Biochemist: What surface does this minibinder cover on its target, an RNA-binding protein from Planctomycetota?

The target sequence: MFIIDGHNLLHTIYKLEGDSGAISDVSLCRILGRYFTLTGDKGEIIFDGTGPPDKGEFDNISNLEVFFAGMGTDADTVIEDKIIANTAPKRLTIVSSDRRLRTAAHKRKAISMKSDVFWNDVQKQLSRKKPAKEPTEKRQGLNEGETEQWLEFFGFGQ

The starting binder: GKKERKILLSMYKKLLRNIENLYEIFGRLYIKSGKKTKRYKKEFAEDGDDVPEEDKEDLQSYITAYKVAKAKVKKYKRHIKKVQKAIKKLQ

Co-folded model of the target and the binder:
Amino acid sequence: MFIIDGHNLLHTIYKLEGDSGAISDVSLCRILGRYFTLTGDKGEIIFDGTGPPDKGEFDNISNLEVFFAGMGTDADTVIEDKIIANTAPKRLTIVSSDRRLRTAAHKRKAISMKSDVFWNDVQKQLSRKKPAKEPTEKRQGLNEGETEQWLEFFGFGQ
Amino acid sequence: GKKERKILLSMYKKLLRNIENLYEIFGRLYIKSGKKTKRYKKEFAEDGDDVPEEDKEDLQSYITAYKVAKAKVKKYKRHIKKVQKAIKKLQ
Repeated sequence: MFIIDGHNLLHTIYKLEGDSGAISDVSLCRILGRYFTLTGDKGEIIFDGTGPPDKGEFDNISNLEVFFAGMGTDADTVIEDKIIANTAPKRLTIVSSDRRLRTAAHKRKAISMKSDVFWNDVQKQLSRKKPAKEPTEKRQGLNEGETEQWLEFFGFGQ
Repeated sequence: GKKERKILLSMYKKLLRNIENLYEIFGRLYIKSGKKTKRYKKEFAEDGDDVPEEDKEDLQSYITAYKVAKAKVKKYKRHIKKVQKAIKKLQ
């Protein structure tokens, strides 16, 4: 089972893909739901903060549970607590590049996977097994490149 | 015409939603990267000479993300105001 540091993964995606990697937490979770459905794995992903008022977009993502750490703590602490409390930690894969979480995983003999390694596998699996008739992805808005083009076209740019 | 105005208004509203989403994404990146930068700098000062190179690279990555996100937040905040004003004029 995977336990994923949500904002660490978002930061890693941005680092690897630049402005094209500026994706929302909802978009990331939908991608991971497809990935885990394809691989047959299951995961939990933890974000900082309380999340949106309506969390409905997160409730129906296959093979992925989405958690928000809430006020007064952070995702790192929540993940560390999950590693400590788990009764079968050798079956866990902890996805984060954070030194604190990698150390916590090693102490319990869980698998520690860096976020760039994980993301590269996500992209590899999804590109190789993409359905022949794929639902339109990312149709909910413009990406950053398209947004910049619209700003320039309408004269809002600087 | 009336039809062209409605089309333009629809396009501006779509643009505004996308800029607002980008503003939120980079806002979260700005806050998290700033917190991580401060934490890593404090820890490295406490660890002295024994900081692994991988951890130094992580710090640099957070510093870079912080600077980029700060600039993006400022830029998109300005664009939100401009597009909102343009929407208001069309209504």

Structural biologist: The binder's two helices cover a hydrophobic patch around target Trp150 and Phe154, a mixed surface around His11 and Tyr14, and a charged region around Asp98 and Arg99. Every structure here, and every gain, loss or tie, is computed rather than measured.

Biochemist: Each round is compared with the parent, the best design so far. Binder His79 touches target Leu151 and hydrogen-bonds to the Phe156 backbone. Is H79N predicted to be a poorer binder?

Structural biologist: No, an equivalent one, and a tie leaves the parent in place. Asn79 keeps the Leu151 contact without the hydrogen bond, suggesting that bond adds little.

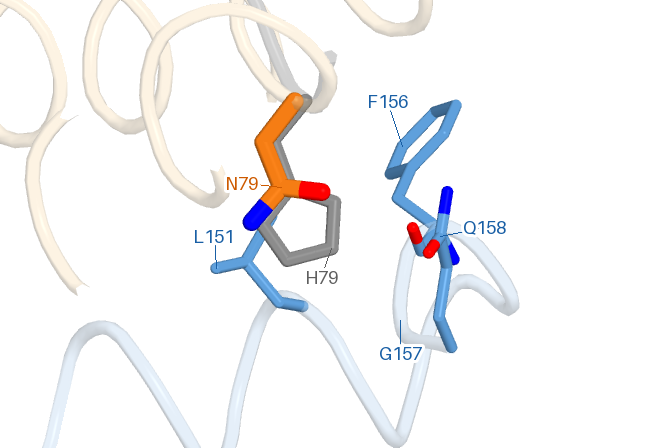
H79N beside target Leu151 and Phe156, with the old side chain gray, the new one orange and target residues blue. Throughout, dashed lines are the polar contacts of just the one model drawn; the description keeps to bonds found in a majority of the models.

Biochemist: Binder Ile25 rests against target Ala22, Ile23 and Ser24. How would you classify the effect of I25E on binding?

Structural biologist: Decreased, in the prediction. No reliable placement of the binder emerges, but putting a charge into a close hydrophobic contact is probably costly.

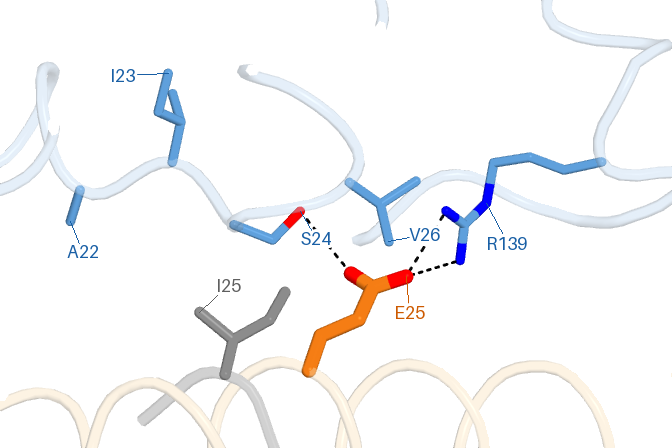
I25E beside target Ala22, Ile23 and Ser24.

Biochemist: Will I25V, against the same loop, let the binder engage more strongly?

Structural biologist: No, it is expected to bind about as strongly. Val25 has no consistent target contact, and binder Leu29 loses target Tyr14. A branched hydrophobic side chain seems sufficient, even one carbon shorter.

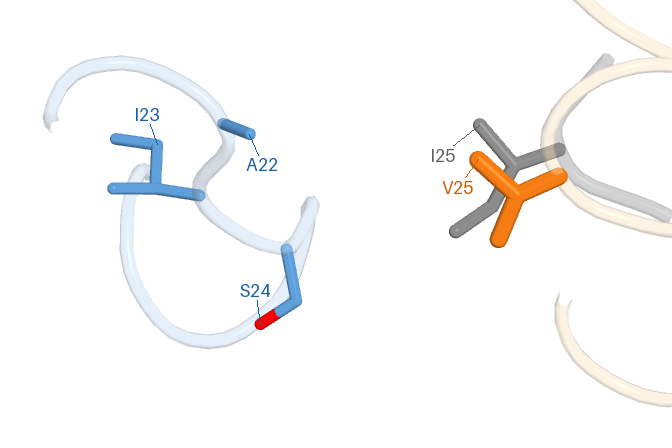
I25V beside target Ala22, Ile23 and Ser24.

Biochemist: Binder Ser61 hydrogen-bonds to target His11. Does S61L give better affinity than the parent has?

Structural biologist: No, poorer predicted affinity. The modelled complex is too uncertain to read contacts from. Leucine lacks the hydroxyl and may be too bulky for this polar spot.

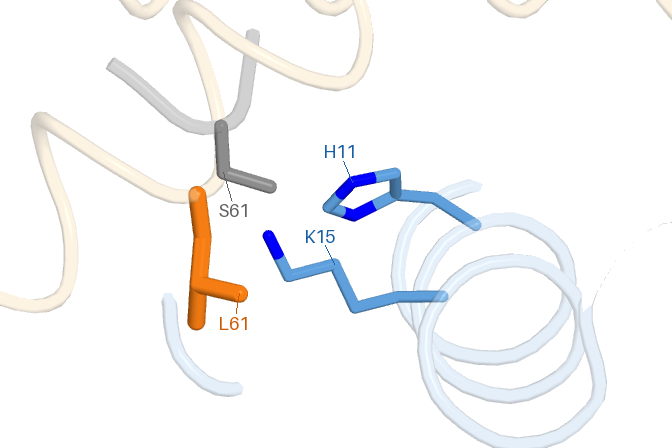
S61L beside target His11 and Lys15.

Biochemist: Back to binder Ile25, on the target loop from Ala22 to Ser24. Is I25A a poorer binder?

Structural biologist: Yes, it is predicted to be poorer, with no dependable bound arrangement. Since valine is tolerated while alanine and glutamate are not, the position probably needs some hydrophobic bulk.

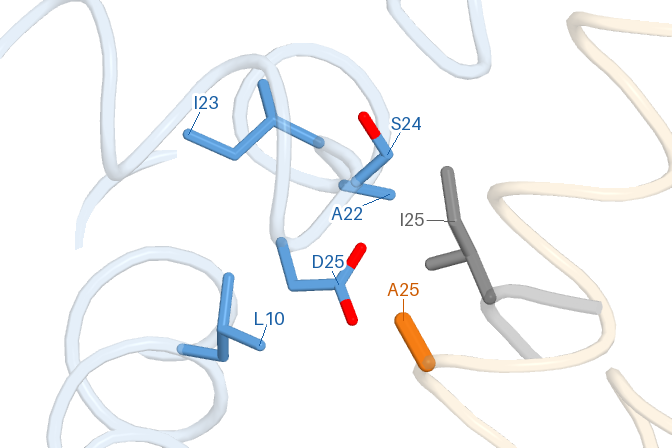
I25A beside target Ala22, Ile23 and Ser24.

Biochemist: Binder Met11 lies against target Trp150 and Phe154. Is binding increased, decreased or unchanged by M11L?

Structural biologist: Essentially unchanged, as computed. Leu11 touches both rings, so one hydrophobic side chain appears to stand in for the other.

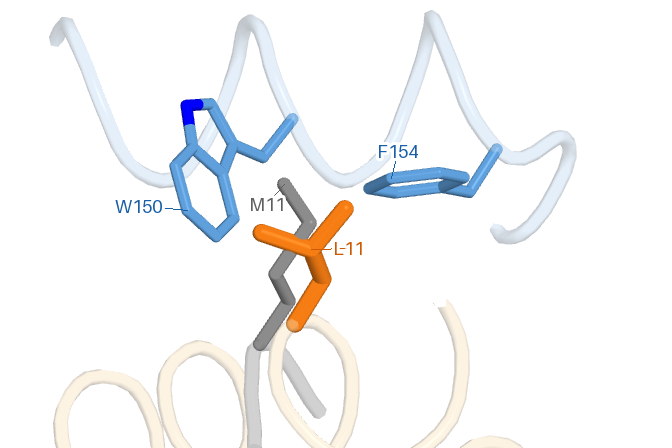
M11L beside target Trp150 and Phe154.

Biochemist: Binder Leu8 also touches target Phe154. Will L8I make the binder hold on more strongly?

Structural biologist: No, about as strongly in the model. Ile8 makes no lasting contact with the target, which suggests this position is peripheral.

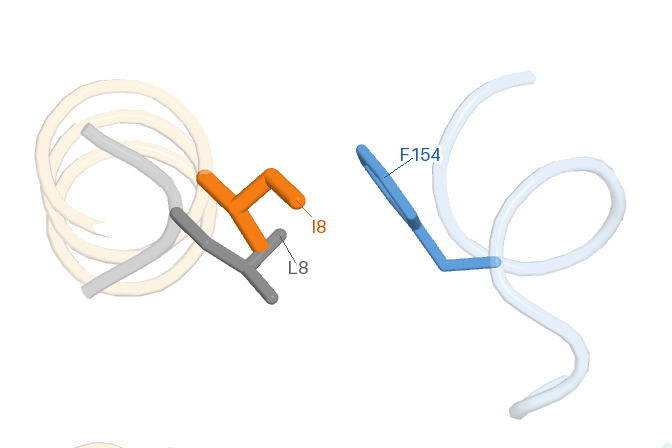
L8I beside target Phe154.

Biochemist: Binder Phe26 sits among target Tyr14, Ala22 and Glu144. Does F26Y give better affinity?

Structural biologist: Yes, better predicted affinity, and this variant becomes the parent. Tyr26 keeps those contacts and adds hydrogen bonds to target Asp19 and Glu144. Pairing its hydroxyl with these carboxylates likely outweighs two losses: binder Leu29's contact with target His11, and binder Asp55's salt bridge to target Arg102.

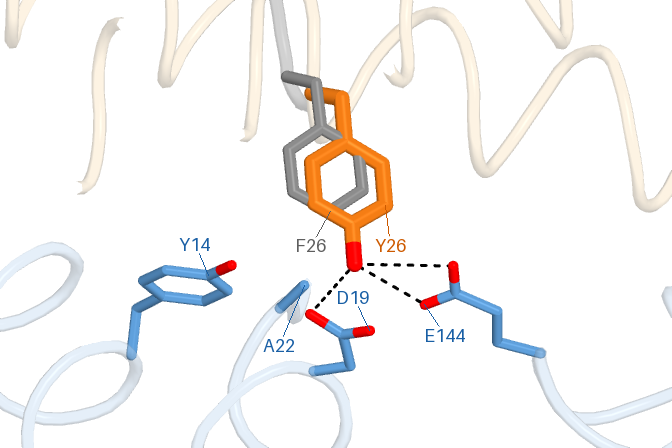
F26Y beside target Tyr14, Asp19, Ala22 and Glu144.

Biochemist: Binder Tyr62 hydrogen-bonds to target Asn8 and leans on His11. Is Y62S a poorer binder than the new parent?

Structural biologist: Yes, far poorer by prediction, and the binder cannot be placed with confidence. Serine keeps a hydroxyl but presumably cannot reach Asn8, and it has no ring to cover His11.

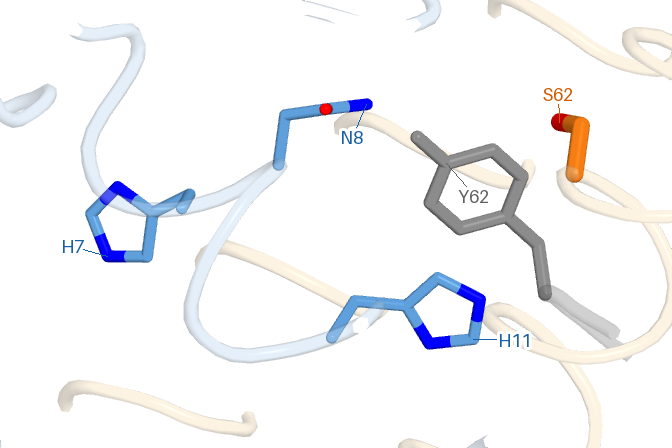
Y62S beside target His7, Asn8 and His11.

Biochemist: Binder Tyr76 contacts target Glu144 and Glu148, hydrogen-bonding to both. How do you classify Y76H?

Structural biologist: Predicted binding is about unchanged. His76 only grazes Glu144, so the tyrosine's hydrogen bonds may be worth little more than the bonds to water they replace.

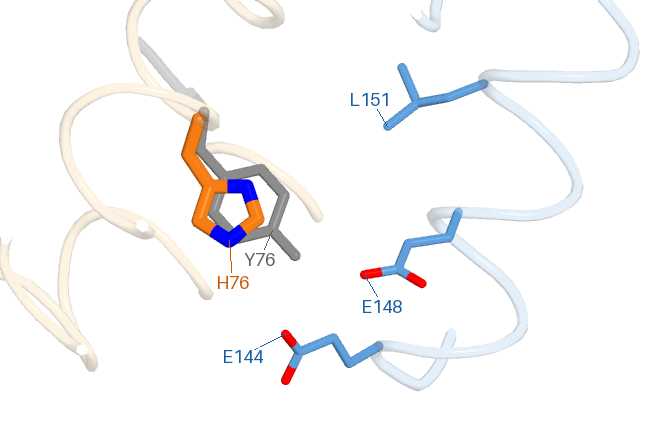
Y76H beside target Glu144 and Glu148.

Biochemist: Binder Tyr40 just brushes target Asp98. Will Y40F strengthen engagement?

Structural biologist: No, the expected strength is about the same. Phe40 has no stable target contact, and the hydroxyl apparently contributes little in this parent.

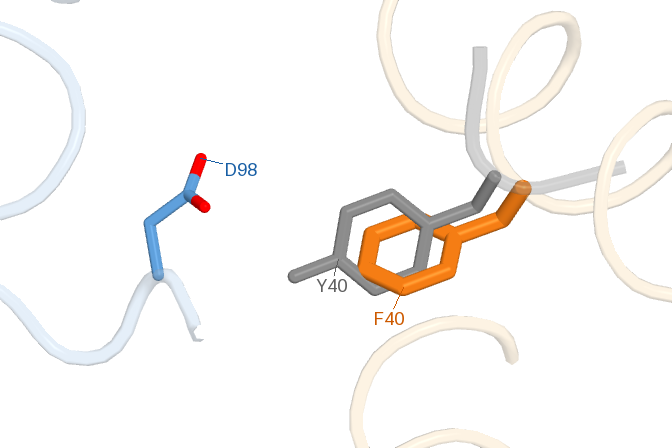
Y40F beside target Asp98.

Biochemist: Binder Lys32 touches target His7 and forms a salt bridge with Asp48. Does K32Y improve on the parent's affinity?

Structural biologist: Yes, predicted affinity is far better, and the mutation is carried forward with F26Y. Tyr32 lies against target His7, Asn8 and His11 and hydrogen-bonds to Asn8. Binder Leu29 regains target His11, while binder Lys35 takes over the bridge to Asp48. The ring probably fills this polar surface better than a flexible lysine does.

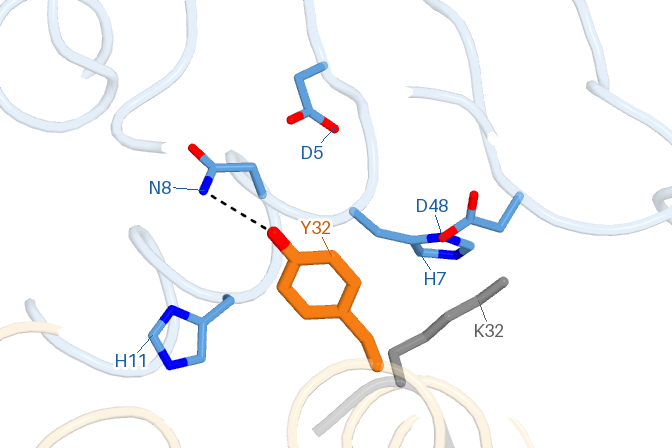
K32Y beside target His7, Asn8, His11 and Asp48.

Biochemist: Binder Asp47 forms a salt bridge with target Arg99. Is D47E a poorer binder?

Structural biologist: No, it is predicted to be better, and it becomes the parent. Glu47 keeps the bridge, and binder Phe44 now also contacts Arg99. The extra methylene may let the charges pair while the arginine settles against that ring.

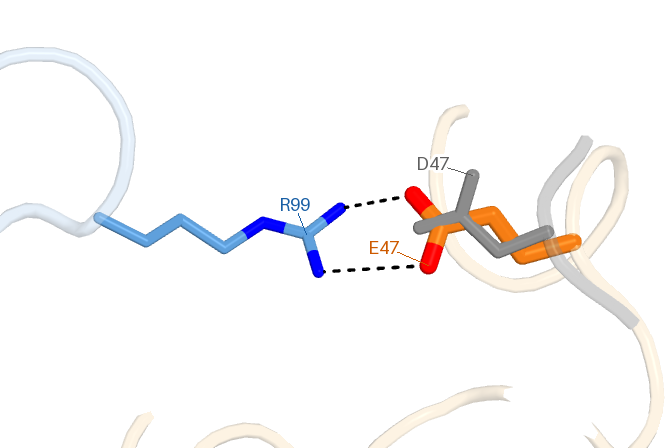
D47E beside target Arg99.

Biochemist: This round returns to binder Met11, on target Trp150 and Phe154. Does M11Q increase binding, decrease it or leave it unchanged?

Structural biologist: It leaves computed binding about unchanged. Gln11 keeps Phe154 but loses Trp150, and binder Arg39 gains a contact with target Arg100. With leucine and glutamine both tolerated, the position seems undemanding.

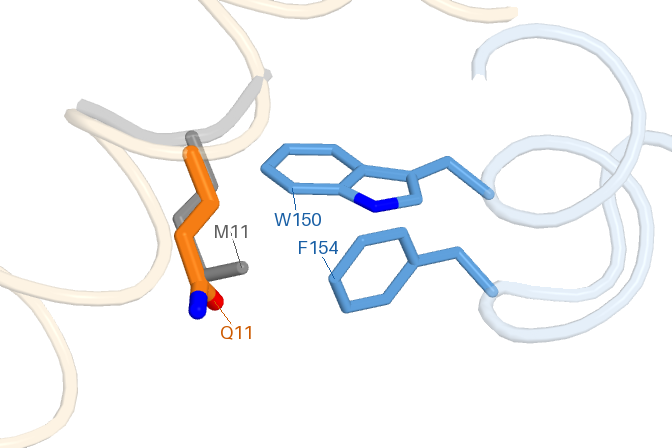
M11Q beside target Trp150 and Phe154.

Biochemist: In this parent, binder His79 touches target Leu151 and hydrogen-bonds to the backbone of Phe156 and Gln158. Will H79A bind more strongly?

Structural biologist: No, about as strongly, by prediction. Ala79 still touches Leu151. As with asparagine, the backbone hydrogen bonds look dispensable, perhaps because the target's tail is mobile.

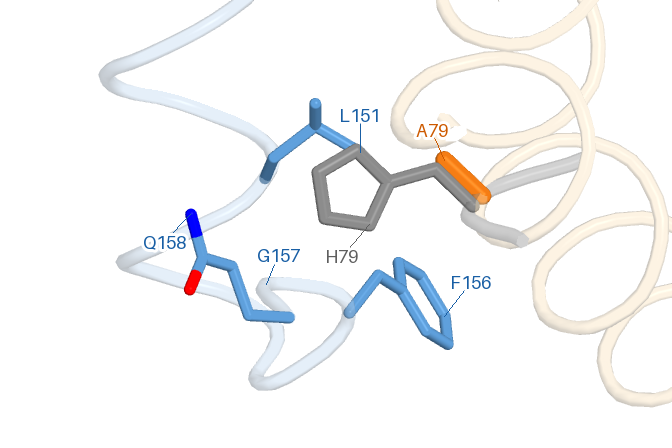
H79A beside target Leu151, Phe156 and Gln158.

Biochemist: Binder Lys36 forms salt bridges with target Asp76 and Asp98. Does K36Y give better affinity?

Structural biologist: No, poorer modelled affinity. Tyr36 hydrogen-bonds to Asp76, but both bridges go, as does the one from binder Arg39 to Asp98. Binder Tyr40, Asp58 and Ala65 gain contacts with target Asp98, Lys15 and Tyr14, respectively. These apparently cannot replace a positive charge between two carboxylates.

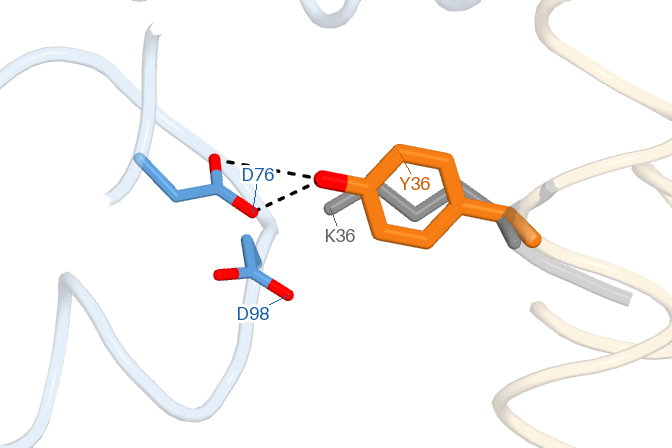
K36Y beside target Asp76 and Asp98.

Biochemist: Binder Tyr76 still hydrogen-bonds to target Glu144 and Glu148. Is Y76L a poorer binder than the parent?

Structural biologist: No, it is predicted to be equivalent. Leu76 has no persistent target contact, and binder Lys75 loses its bridge to Glu148. Farther off, binder Tyr40 shifts its hydrogen bond from the target's Arg99 backbone to Asp98, and binder Arg39 touches target Arg100. As with histidine, the tyrosine's bonds seem optional.

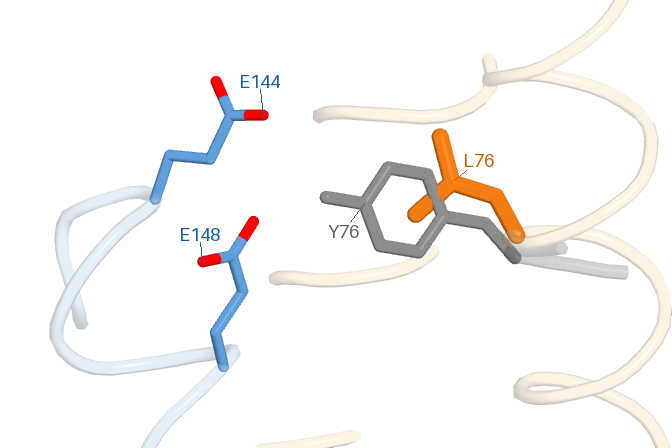
Y76L beside target Glu144 and Glu148.

Biochemist: Which design ranks best overall?

Structural biologist: The one carrying F26Y, K32Y and D47E. It is predicted to bind far better than the start, with a confidently modelled interface.

Its sequence: GKKERKILLSMYKKLLRNIENLYEIYGRLYIYSGKKTKRYKKEFAEEGDDVPEEDKEDLQSYITAYKVAKAKVKKYKRHIKKVQKAIKKLQ

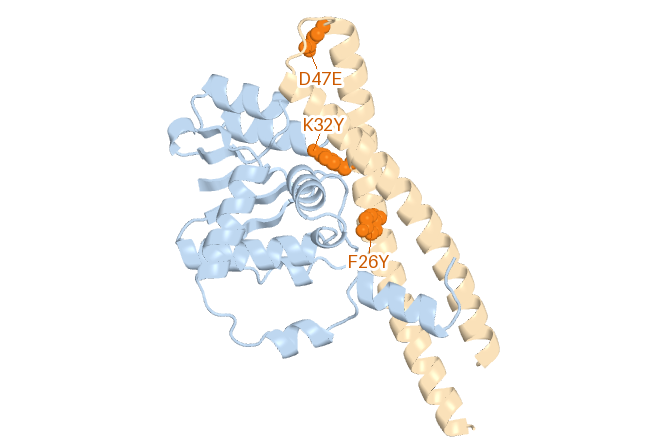
The whole final complex, with the target pale blue, the binder pale orange and the side chains changed by F26Y, K32Y and D47E as orange spheres.

Biochemist: So what does this target want from a binder?

Structural biologist: The predictions favor tyrosines that combine ring packing with hydrogen bonding at three binder positions: 26, facing target Tyr14, Asp19 and Glu144, and 32 and 62, facing target Asn8 and His11. They also favor complementary charges, with binder Lys36 between target Asp76 and Asp98, and the longer glutamate at binder position 47 for target Arg99. Binder position 25 suits a branched hydrophobic residue, and 61 does better with serine than leucine.

Binder positions 8, 11, 40, 76 and 79 tolerate the single mutations tried, even where contacts disappear. The predictions argue against alanine or a negative charge at 25, hydrophobic bulk at 61, removing the ring at 62, and trading the charge at 36 for a tyrosine.